The starting design, an 81-residue minibinder, laid its second helix against a helical patch on the target and paired its fourth strand with a target strand. That target was a beta-ketoacyl synthase-like N-terminal domain-containing protein from Chitinophagaceae.

Target: MYNGEAYITGSCVIRNNRVYKDGALLWEAPQDQELPEFLRAGYDHFAGQYPKFHKMDPLSKLGWLATEVLLKDQPLSVPPERTGLVLANKSASLDTDLRYFDTVKDIASPALFVYTLPNIVMGEISIRHGFKGENAFFTMDTFDAAFIAGYVTQLFAEGAVSACICGWVEVMGPVYDVFLYRVEQQGAGVLFNTGNLQEIISI

Starting binder: GILIVKVKKELSEEEKEEIKSFLEEKYPGLKIEFYYKNGWSEIDINVDSLKDQPEFVKLKIDIFELLKKKGLIMMFQPNFN

Every structure and effect on binding here was a model's prediction, and none was measured. Residues cited from 90 upward belong to the target, and all lower numbers to the binder.

On the helix, Val57 nestled among target Tyr100, Phe101 and Phe113, while Lys60 formed a salt bridge with Asp97. On the strand, Met74 hydrogen-bonded to target Thr139, backbone to backbone. Nearby, Trp40 and the loop residue Ile73 covered target Phe138 and Phe147. Each candidate was built on and compared with the baseline, the best design so far.

The first candidate, p.Phe64Tyr + p.Met75Tyr, changed a helix residue lying against target Ser91, Ala92 and Thr139, and a strand residue on Phe138. It gave a predicted loss. Tyr75 added Ala136, but Tyr64 kept only Ala92, so its extra hydroxyl may have fitted poorly.

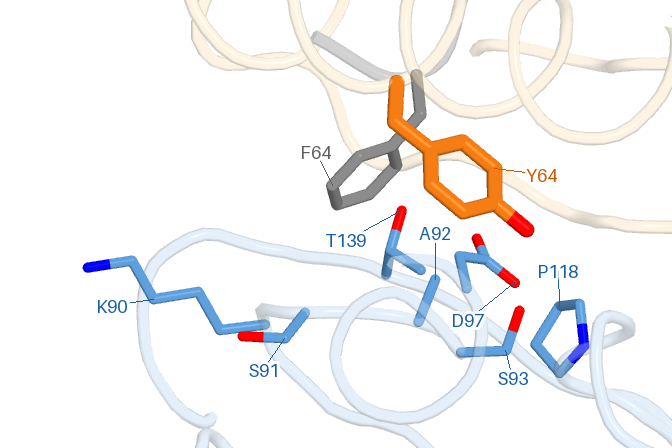
The site of p.Phe64Tyr, with the old side chain gray, the new one orange, and target residues including Ser91, Ala92 and Thr139 blue. Each close-up shows one of several predicted models, with close polar atoms joined by dashes; only those that persist from model to model count as bonds in the text.

In p.Lys58Thr + p.Lys60Arg + p.Ile73Gln, the old residues had grazed target Phe101, paired with Asp97 and covered the Phe138 patch, respectively. This candidate was far less likely to bind, by the model, and could not be placed reliably. A polar glutamine on a hydrophobic patch and an altered salt bridge were both plausible causes.

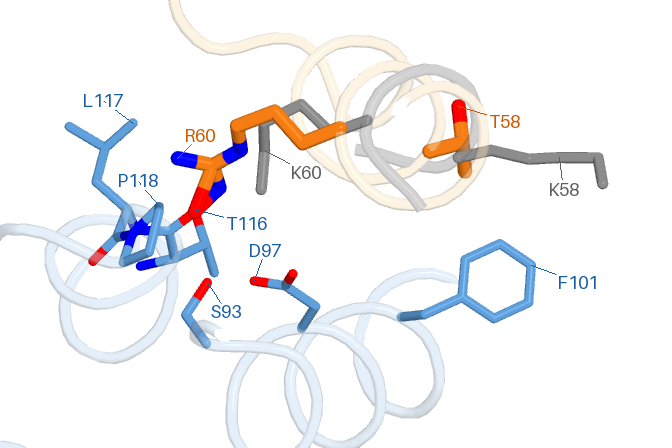
Substitutions p.Lys60Arg and p.Lys58Thr near target Asp97, Phe101 and Thr116.

Next, p.Pro54Ile + p.Phe80Val replaced a helix proline resting on target Tyr100 and Val104 and a loop residue that brushed Leu117. Predicted binding was essentially unchanged, and the baseline stayed. Ile54 kept both partners, while Val80 made no consistent contact, suggesting that the ring had contributed little.

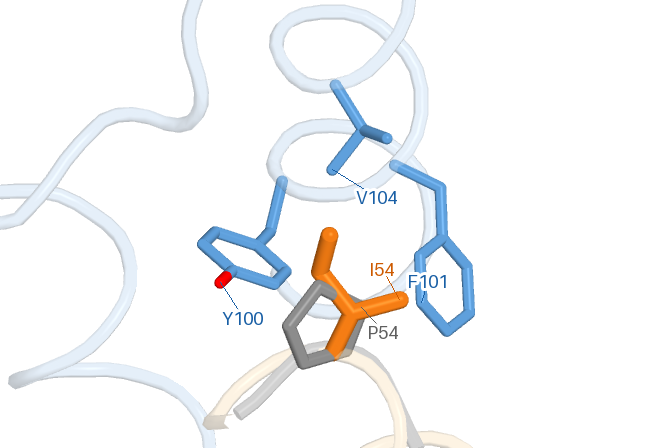
Substitution p.Pro54Ile beside target Tyr100, Phe101 and Val104.

Candidate p.Leu72Asp + p.Ile73Tyr + p.Phe80Val paired that same valine with changes in the loop where Leu72 skimmed target Thr139 and Ile73 met Phe138, Met140 and Phe147. The predicted loss was large. The binder shifted, Tyr73 took over the backbone bond to Thr139, and the Lys60 salt bridge disappeared. Asp72 lay near target Asp144, so repulsion may have compounded the added bulk at 73.

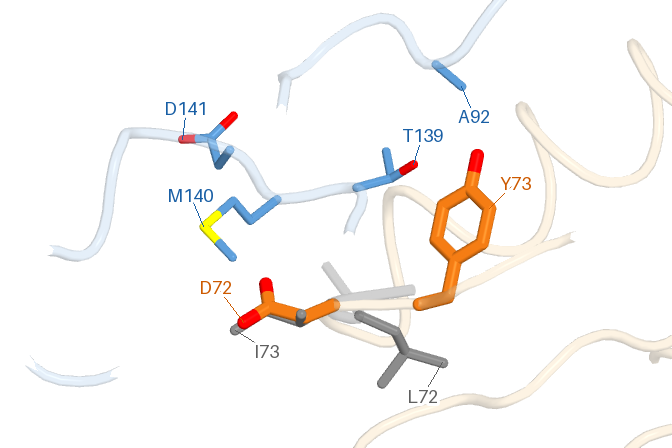
Substitutions p.Ile73Tyr and p.Leu72Asp near target Thr139 and Met140, with the baseline laid onto the candidate's pose.

With p.Leu72Ser + p.Met74Leu, both changes fell beside target Thr139, which Leu72 touched lightly and Met74 held through its backbone. The model rated this far less likely to bind and found no dependable placement. There were thus no contacts to explain it, though serine may have loosened the loop leading into the strand.

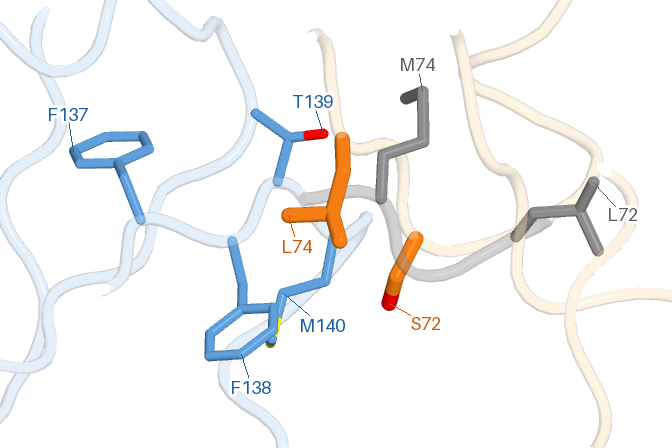
Substitutions p.Met74Leu and p.Leu72Ser along target Phe137 to Met140.

The pair p.Gln53Val + p.Ile73Leu altered a helix contact with target Phe113 and the loop contact with Phe138, Met140 and Phe147. A large predicted loss followed, again without a trustworthy pose. Position 73 may need isoleucine's particular shape, but the valine could equally have been responsible.

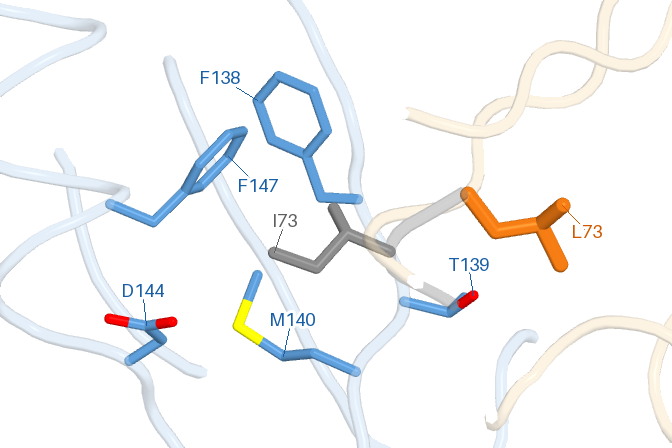
Substitution p.Ile73Leu near target Phe138, Met140 and Phe147, with the candidate laid onto the baseline's pose.

In p.Gln53Arg + p.Met74Leu + p.Pro78Glu, the original residues had met target Phe113, Thr139 and Asn119, respectively. The result was a predicted loss. Arg53 and Leu74 preserved their contacts and Glu78 lay against Leu117, but Lys60 lost its salt bridge, perhaps the main cost.

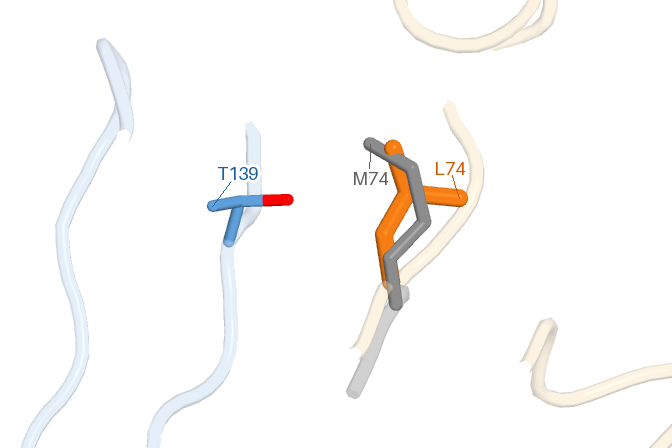
Substitution p.Met74Leu opposite target Thr139.

Candidate p.Lys8Glu + p.Lys60Val removed a loop lysine at the edge of target Phe147 and the helix lysine that engaged Asp97, Leu117 and the Thr116 backbone. It was much less likely to bind, by the model. The binder sat differently, with Glu8 making no lasting contact and Val60 just reaching Glu134 and Tyr151. Valine can supply neither lysine's charge nor its side-chain hydrogen bonds, which probably unseated the helix.

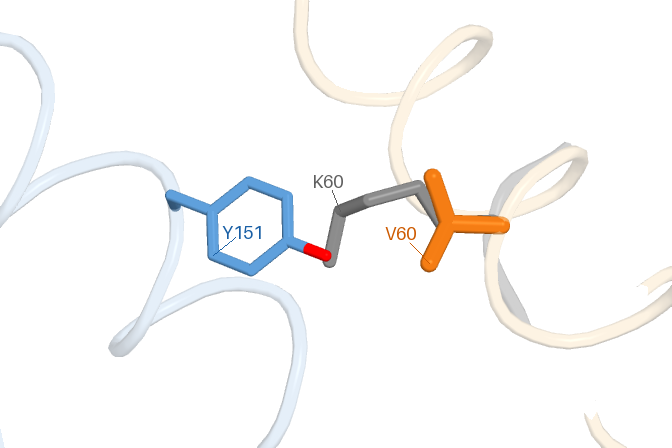
Substitution p.Lys60Val with target Tyr151, the baseline laid onto the candidate's pose.

Next came p.Gln53Pro + p.Lys58Leu + p.Met75Glu, at residues that had rested on target Phe113, grazed Phe101 and leaned on Phe138. This was a predicted gain, and all three entered the baseline. Pro53 and Glu75 kept their partners and Leu58 settled onto Phe101, although binder Phe76 left Thr139. Leucine plausibly suited the aromatic surface better than lysine, and proline is often comfortable near the start of a helix, but no substitution was tested alone.

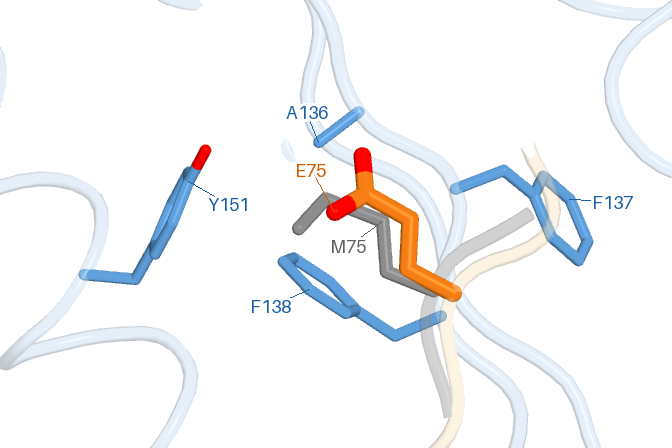
Substitution p.Met75Glu beside target Ala136, Phe137, Phe138 and Tyr151.

On that baseline, p.Met74Tyr + p.Glu75Phe changed the strand residues facing target Thr139 and Phe138. Binding became less likely, by the model. Both rings lay against those partners and the backbone bond survived, yet Lys60 lost its links to Ser93 and Asp97. Extra bulk on the strand may have disturbed the seating of the helix.

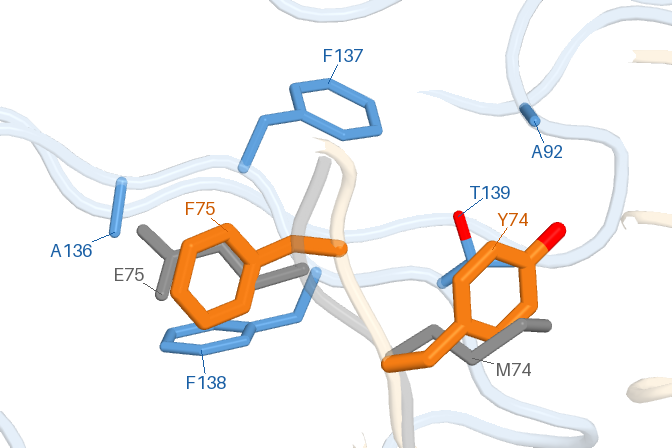
Substitutions p.Met74Tyr and p.Glu75Phe near target Phe138 and Thr139.

Candidate p.Phe64His + p.Met74Phe revisited the ring against target Ser91, Ala92 and Thr139, along with the strand's backbone partner for Thr139. It brought a predicted gain and became the baseline. His64 hydrogen-bonded to the Lys90 backbone, Phe74 added packing on Thr139 while keeping the strand pairing, and Glu75 bonded to the Phe137 backbone. Together these apparently outweighed the approach of binder Lys68 to the similarly charged Lys90.

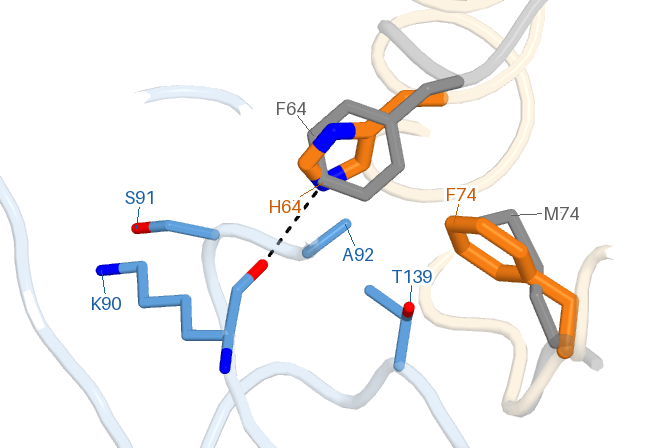
Substitutions p.Phe64His and p.Met74Phe with target Lys90, Ser91, Ala92 and Thr139.

In p.Pro54Ala + p.Leu66Ile, the proline had touched target Tyr100 and Val104, while the leucine, further along the helix, had no regular partner. The prediction hardly moved, and neither was kept. Ala54 retained only Val104 and Ile66 stayed out of the interface, suggesting that both positions had some latitude.

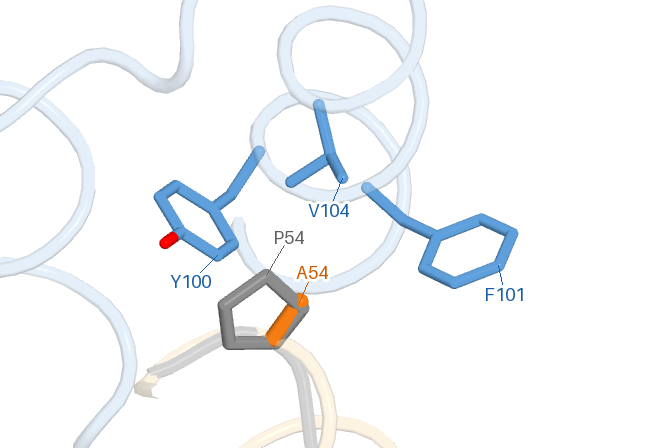
Substitution p.Pro54Ala near target Tyr100, Phe101 and Val104.

The same alanine appeared in p.Trp40Phe + p.Pro54Ala, which also shrank the third-strand ring covering target Phe138 and Phe147. This was about as likely to bind, by the model, so the baseline stood. Phe40 exchanged Phe147 for Tyr151, and Ala54 made only glancing contacts. A smaller aromatic seemed sufficient at 40.

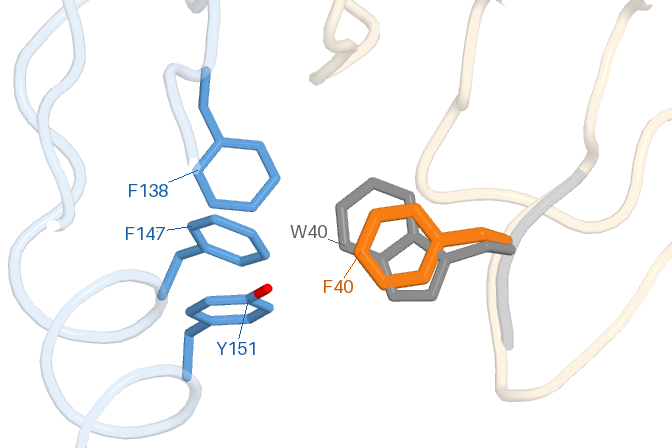
Substitution p.Trp40Phe among target Phe138, Phe147 and Tyr151.

Candidate p.Trp40Tyr + p.Val57Ser changed that tryptophan together with the valine enclosed by target Asp97, Tyr100, Phe101, Phe113 and Thr116. It produced a large predicted loss. Ser57 held only Tyr100, and Tyr40 merely skimmed Phe138 and Tyr151. A small polar residue in a largely aromatic pocket was the likelier cause, though the tyrosine may have contributed.

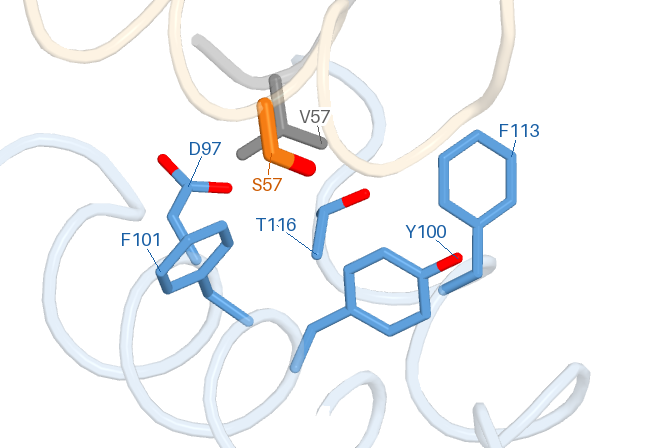
Substitution p.Val57Ser amid target Asp97, Tyr100, Phe101, Phe113 and Thr116.

With p.Ile61His + p.Pro78Gln, the changes fell on a helix residue against target Leu94 and Asp97 and a strand proline by then on Leu117. The model judged it less likely to bind. Gln78 kept Leu117, but His61 scarcely reached Leu94 and His64 came off Thr139, suggesting that a flat, polar ring filled isoleucine's place poorly.

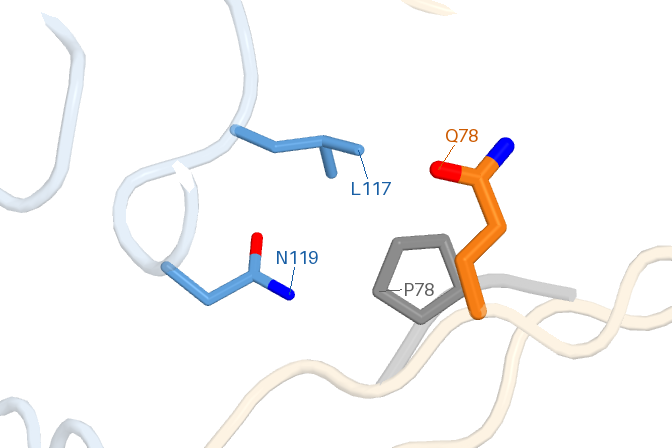
Substitution p.Pro78Gln beside target Leu117 and Asn119.

The best design overall carried p.Gln53Pro + p.Lys58Leu + p.Phe64His + p.Met74Phe + p.Met75Glu and was far more likely to bind than the starting design, by the model, with a confidently predicted interface.

Final binder: GILIVKVKKELSEEEKEEIKSFLEEKYPGLKIEFYYKNGWSEIDINVDSLKDPPEFVLLKIDIHELLKKKGLIFEFQPNFN

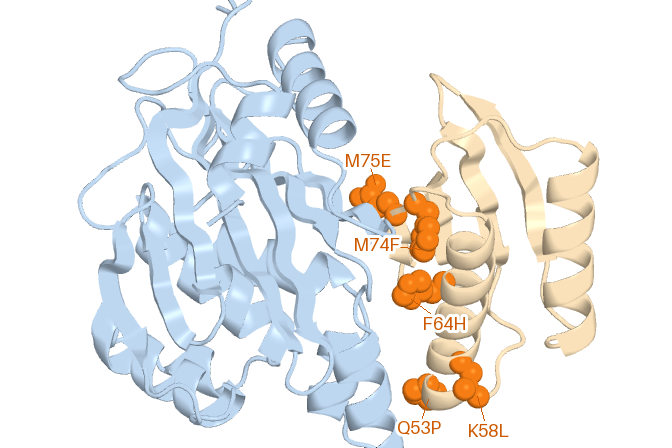
The final complex, with the target pale blue, the binder pale orange and side chains that differ from the start as orange spheres.

On the binder's helix, the predictions favored aliphatic side chains at 57, 58 and 61 against the target surface formed by Leu94, Tyr100, Phe101 and Phe113. They also favored lysine at 60, reaching Asp97, Ser93 and the Thr116 backbone; every candidate that lost its salt bridge fared worse. At 64, the preferred combination had a histidine able to bond to the Lys90 backbone.

Along the target's strand, they favored backbone pairing with Thr139 from Phe74, glutamate at 75 reaching the Phe137 backbone, and hydrophobic cover for the Phe138 patch from Ile73 and a tryptophan or phenylalanine at 40. Positions 54, 66 and 80 appeared tolerant. The predictions argued against polar replacements at 57, 61, 72 or 73, reshaping Ile73, aromatic rings at 75 and replacing Lys60, although each of these preferences was inferred from substitutions made in combination.